The target was ferredoxin from an Acidiferrobacteraceae bacterium.

Target sequence: MTEWVDVVEKNTIEVGEVFVVELEGTDVAIFNVSGEFYAIQDICTHDGSEISTGCVFEHVIECPHHGAQFDIRTGAVLQAPAYEAIRTFPVRVEKGMIQVLNDDGSR

Starting nanobody, numbered sequentially: DVQLVESGGGLVQPGGSLRLSCAASESFLFKIQAAWYRQGPGEQRELVAVIIRTGRLHYADSVKGRFTISRDNAKNMVYLLMSNLRPEDTAVYYCNRGRGGPWGQGTQVTVSS

All structures and binding effects here were computed rather than measured, and may be mistaken.

The first design, R53K with P102A, was predicted to strengthen binding and became the running best. In the binder's CDR2, K53 kept the arginine's hydrogen bonds to the backbone of target S52 and G54 and added packing against target V18. Position 102 in CDR3 made no lasting contact either way, so the lysine seemed the likelier contributor, although it was not tested alone.

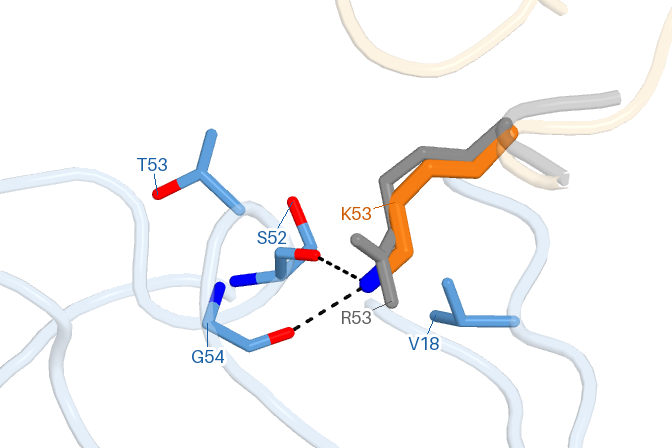
R53K beside target V18, S52 and G54, with the old side chain gray, the new one orange and target residues blue. These views use one predicted model apiece and draw its polar contacts as dashes; the discussion ignores those that don't recur across predictions.

With K31R and I52L, predicted affinity increased again, and both were carried forward. In CDR1, R31 gave up the lysine's contact with target T53, which binder K53 now touched. In CDR2, L52 lay against target E17 as isoleucine had. These contacts did not readily explain the gain.

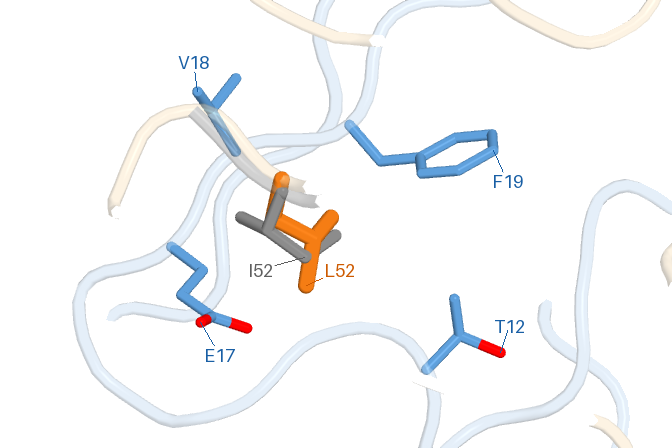
I52L among target T12, E17, V18 and F19.

Pairing K53Y with R56H in CDR2 was predicted to weaken binding greatly, and the complex could not be modelled reliably. Binder R56 had formed salt bridges with target E14 and E17 and a hydrogen bond to the backbone of T12. Replacing both it and K53 with rings probably cost charge and flexibility against an acidic surface.

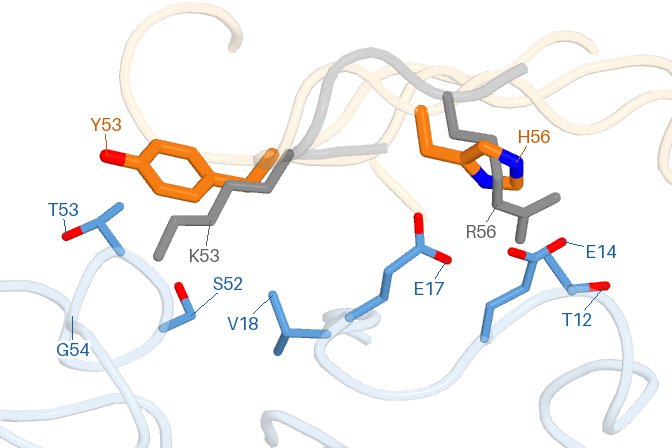
K53Y and R56H with target E14, E17, V18 and S52.

I32L and R97W left predicted affinity about the same and were not kept. In CDR1, position 32 lost its contact with target T53, while in CDR3, position 97 lost its salt bridges to target D27 and E50. The binder shifted, bringing its V50 against target F19 and its G100 backbone into a hydrogen bond with D27, which may have compensated.

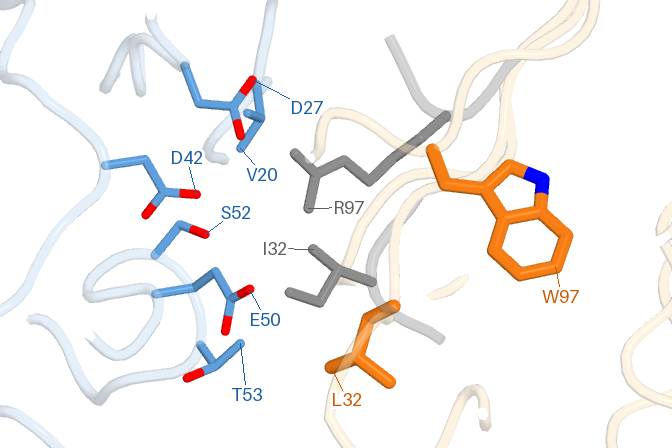
R97W and I32L with target D27, E50 and T53.

The design carrying R56K and G98Y was predicted to destabilize the complex severely, leaving no dependable binding geometry. Lysine retained the charge of R56 but not its broad hydrogen-bonding group, and tyrosine added bulk in CDR3 where glycine had only grazed target V20. Either could have been responsible.

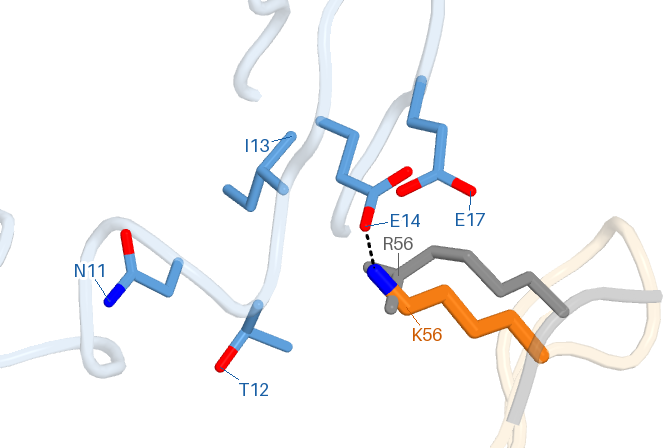
R56K near target T12, E14 and E17.

R56Q alone was predicted to weaken binding. The neutral glutamine merely brushed target E14 and E17, losing the salt bridges and the hydrogen bond to target T12. A new backbone hydrogen bond from binder T54 to E17 was apparently too little in return.

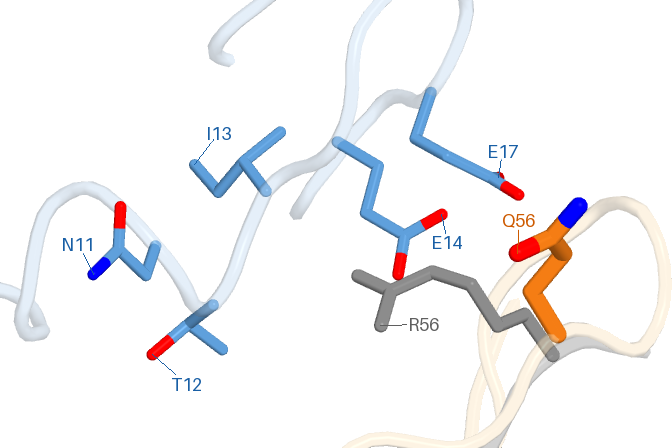
R56Q near target T12, E14 and E17.

With R56S, predicted affinity also decreased. Serine hydrogen-bonded to target E17 but no longer reached E14 or T12, and binder H58 lost its packing against target N11. Polarity alone seemed insufficient at this acidic patch.

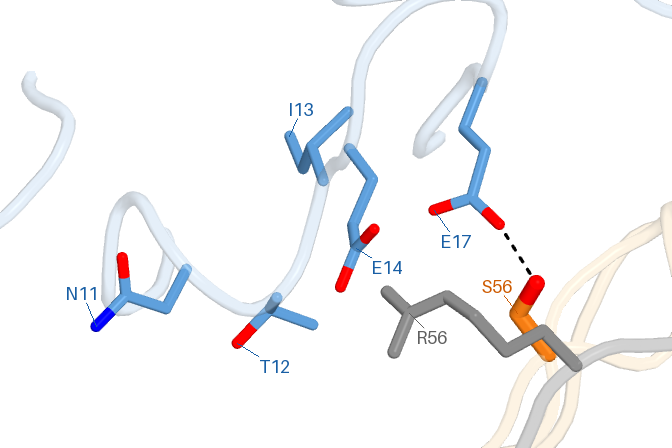
R56S with target N11, T12, E14 and E17.

Combining I32F with R56K was predicted to weaken binding. F32 preserved the contact with target T53, while K56 kept the salt bridge to target E14 but let go of E17 and T12. This suggested that arginine's guanidinium group could span partners that lysine's amine could not. Because this complex could still be modelled, G98Y had probably contributed to the larger loss seen earlier with R56K.

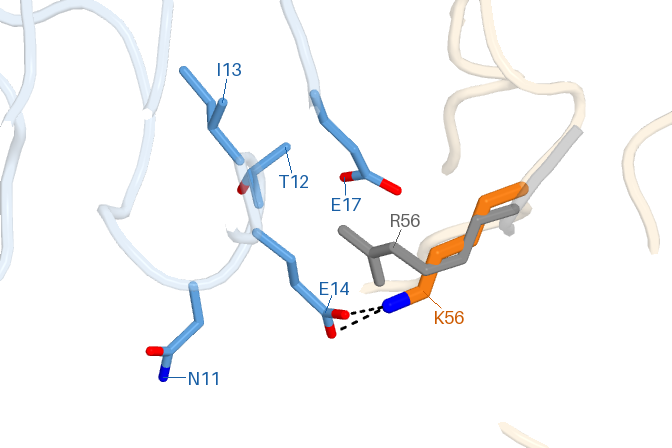
R56K beside the target stretch from N11 to E14, and E17.

I32S with R97F was predicted to leave binding essentially unchanged, and the running best stood. Contacts from these positions to target T53, D27 and E50 disappeared. The binder moved, settling its L47 against target V8 and its V50 against target F19, but placing its D61 near the like-charged target E9. New hydrophobic packing may again have offset the losses.

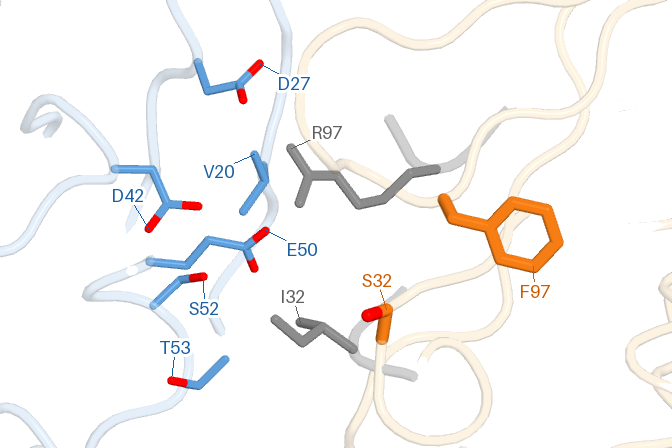
R97F and I32S with target D27, E50 and T53.

Q33V and R56K together were predicted to destabilize the complex. In CDR1, valine still rested on target F19 but could not make glutamine's hydrogen bond to the backbone of target V20. K56 again held only target E14. New backbone hydrogen bonds from binder K53 and T54 to target E17 did not make up the difference, and the cost of Q33V itself remained unresolved.

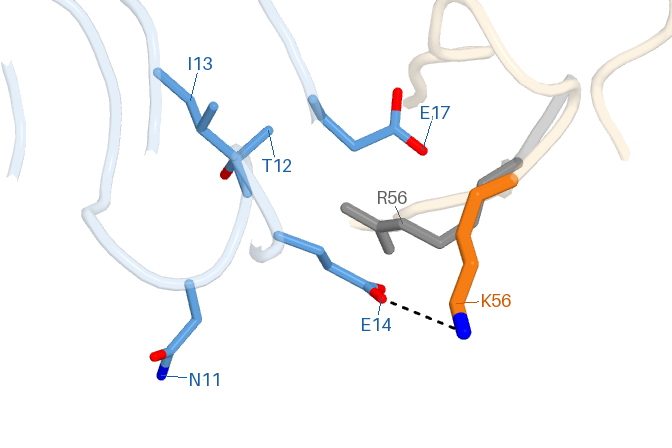
R56K alongside target T12, E14 and E17.

With Q33S and G101V, predicted affinity decreased sharply, and the binder could not be placed with confidence. Serine was probably too short to reach the backbone of target V20. Valine may also have strained CDR3 at a glycine whose backbone had hydrogen-bonded to target E22 in the starting design.

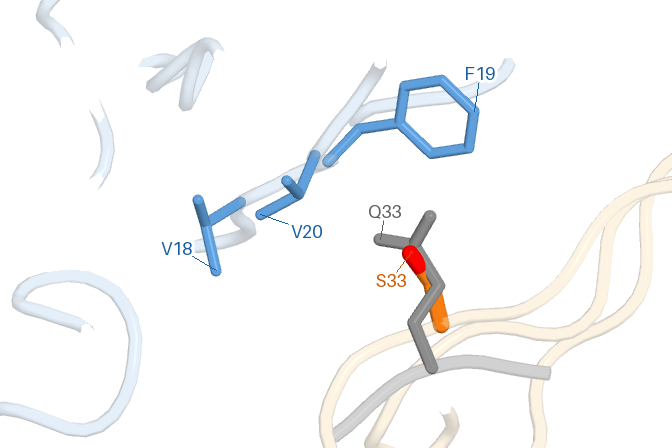
Q33S beside target V18, F19 and V20.

The single substitution Q33F was predicted to weaken binding greatly, again without a credible arrangement of the complex. Although target F19 offered an aromatic neighbour, phenylalanine could not hydrogen-bond to the V20 backbone and may have been too bulky to fit against that strand.

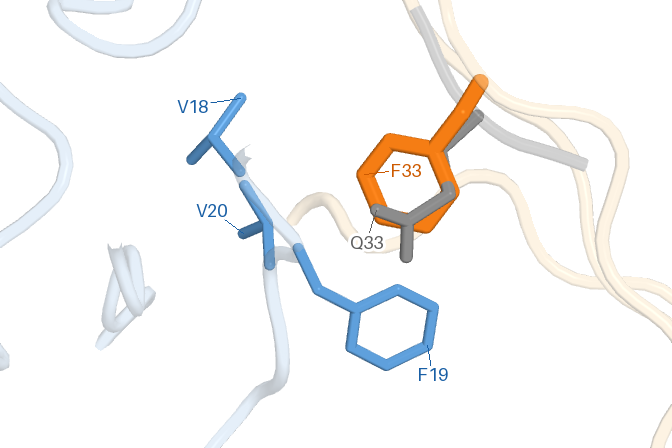
Q33F beside target V18, F19 and V20.

H58L with G98W was predicted to destabilize the complex. W98 packed against target V8, F19 and V21, but L58 in CDR2, though still touching target T12, lost histidine's hydrogen bond to it and the contact with N11. The backbone hydrogen bond between binder R99 and target E22 also disappeared. The added hydrophobic contact apparently did not repay these losses, though neither substitution could be blamed alone.

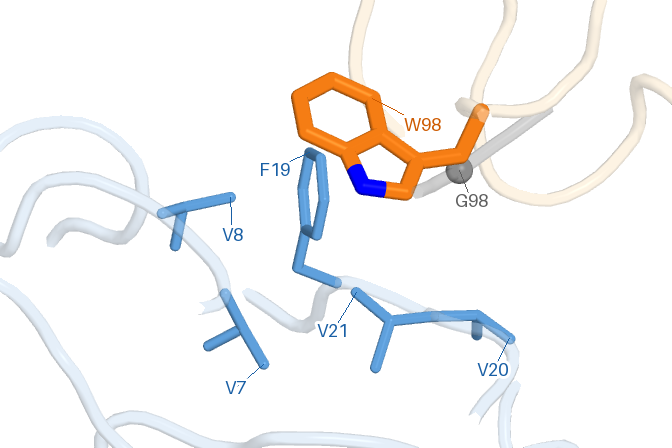
G98W among target V8, F19, V20 and V21.

R97H was predicted to stabilize the complex and gave the new running best. Histidine made no persistent contact, giving up the salt bridges to target D27 and E50, and binder R99 lost its backbone bond to target E22. However, binder I32 gained packing against target S52, and binder L47 against target V8 and F19. In this model R99 formed salt bridges with target D27 and D42, so the benefit probably arose indirectly, through adjustments elsewhere.

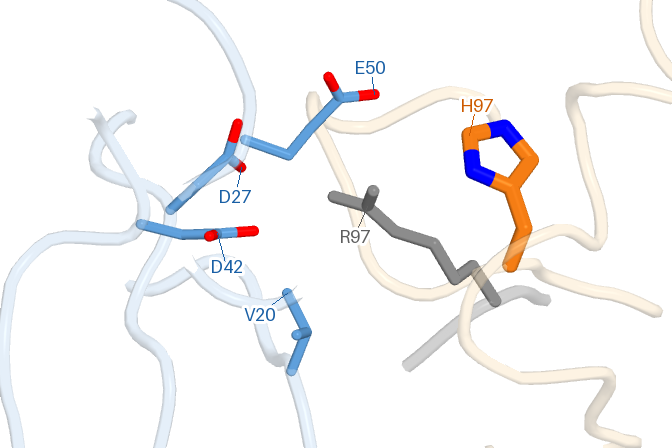
R97H near target D27, D42 and E50.

With H97R and R99P, predicted affinity increased further, and this design became the running best. The restored R97 paired with target D27, while P99 exchanged arginine's acidic partners for the hydrophobic target V7 and V21. Binder I32 gained contacts with target V18 and V20, and binder V50 with target T12, although L47 lost its recent packing. Only R99P distinguished this design from the running best before R97H, so proline accounted for the net gain, perhaps by stiffening CDR3 as well as fitting against the valines.

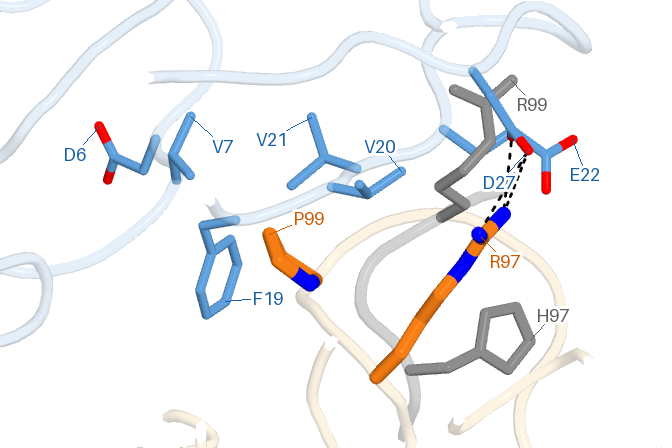
R99P and H97R with target V7, V21 and D27, the old binder laid onto the new pose.

I32M with P99K was predicted to weaken binding. K99 left the valines to form salt bridges with target D27, D42 and E50. M32 kept target T53 but lost V18, V20 and S52, and binder R31 lost the contacts it had by then made with target E50 and T53. The new charge pairs seemed a poor exchange for close nonpolar packing.

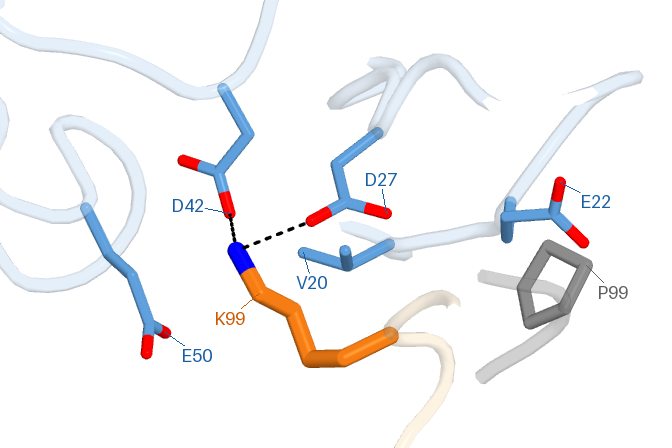
P99K with target D27, D42 and E50, the old binder superimposed on the new pose.

F28G and R97P were predicted to destabilize the complex greatly. In CDR1, F28 had only skimmed target E50, whereas R97 had paired with target D27, and neither replacement held a contact. The binder shifted, separating its R31 from target E50 and T53 and its I32 from target V18. Since other designs had tolerated losing R97, altered loop shape or the absence of R99 as an alternative charge may have mattered.

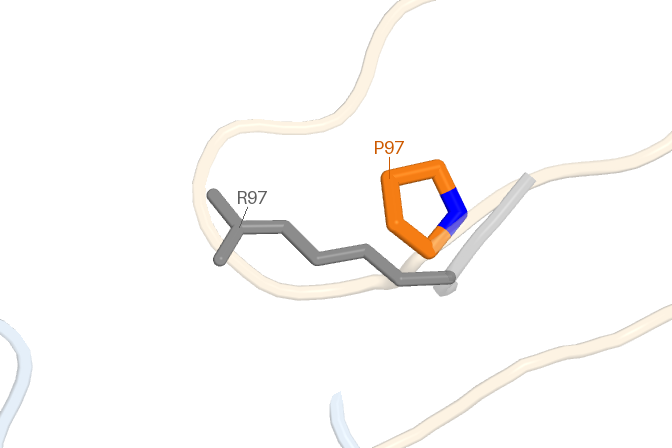
R97P, with the old binder laid onto the new pose and no target residue close enough to draw.

With R31G and R97V, predicted affinity decreased steeply. The salt bridges to target E50 and D27 vanished, and the binder moved so that its I32 left target V18, V20 and S52. With proline at 99, removing both arginines probably left this acidic region without a positive partner.

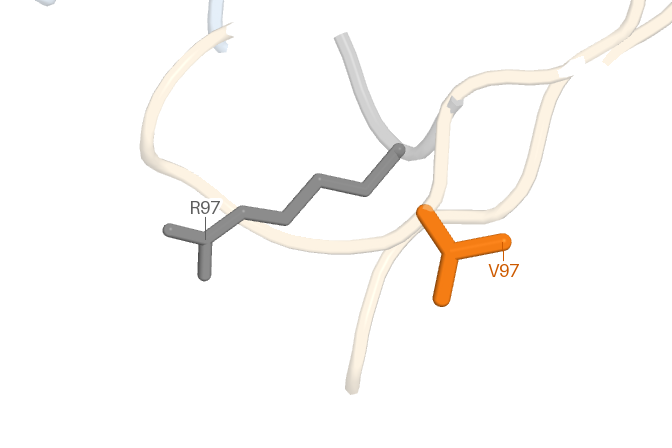
R97V, with the old binder superimposed on the new pose and no target residue within drawing range.

The best design overall was the one produced by H97R and R99P. It differed from the start by K31R, I52L, R53K, R99P and P102A, and was predicted to bind far more strongly.

Final sequence: DVQLVESGGGLVQPGGSLRLSCAASESFLFRIQAAWYRQGPGEQRELVAVILKTGRLHYADSVKGRFTISRDNAKNMVYLLMSNLRPEDTAVYYCNRGPGGAWGQGTQVTVSS

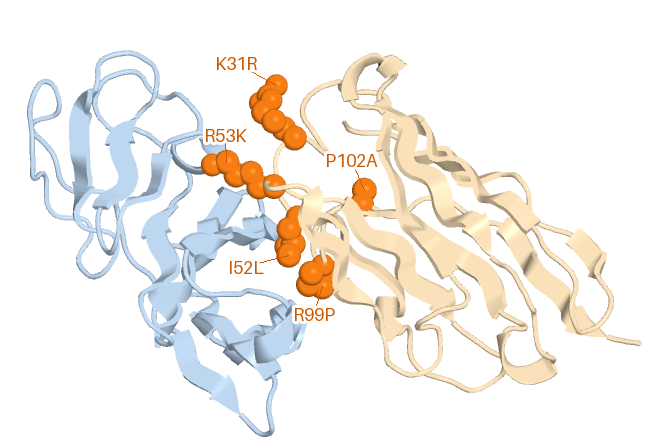
The whole final complex, with the target pale blue, the binder pale orange and side chains that differ from the start as orange spheres.

The predictions favored a binder that combined compact packing on the target's strands with positive charges at its acidic patches. In CDR2, this meant arginine at 56 for target E14, E17 and the T12 backbone, lysine at 53 for target V18 and the backbone of S52 and G54, and probably histidine at 58 against target N11 and T12. In CDR1, it meant glutamine at 33 for target F19 and the V20 backbone, with isoleucine at 32 against target V18, V20, S52 and T53. In CDR3, proline at 99 suited target V7 and V21, accompanied by binder R97 and R31 for target D27 and E50.

The predictions disfavored every replacement tried at binder 56 or 33, as well as designs with larger residues at glycines 98 and 101, although those glycines were never changed alone. Position 97 tolerated aromatic residues while arginine occupied 99, but once proline was there, the paired substitutions that removed R97 were predicted to weaken binding greatly.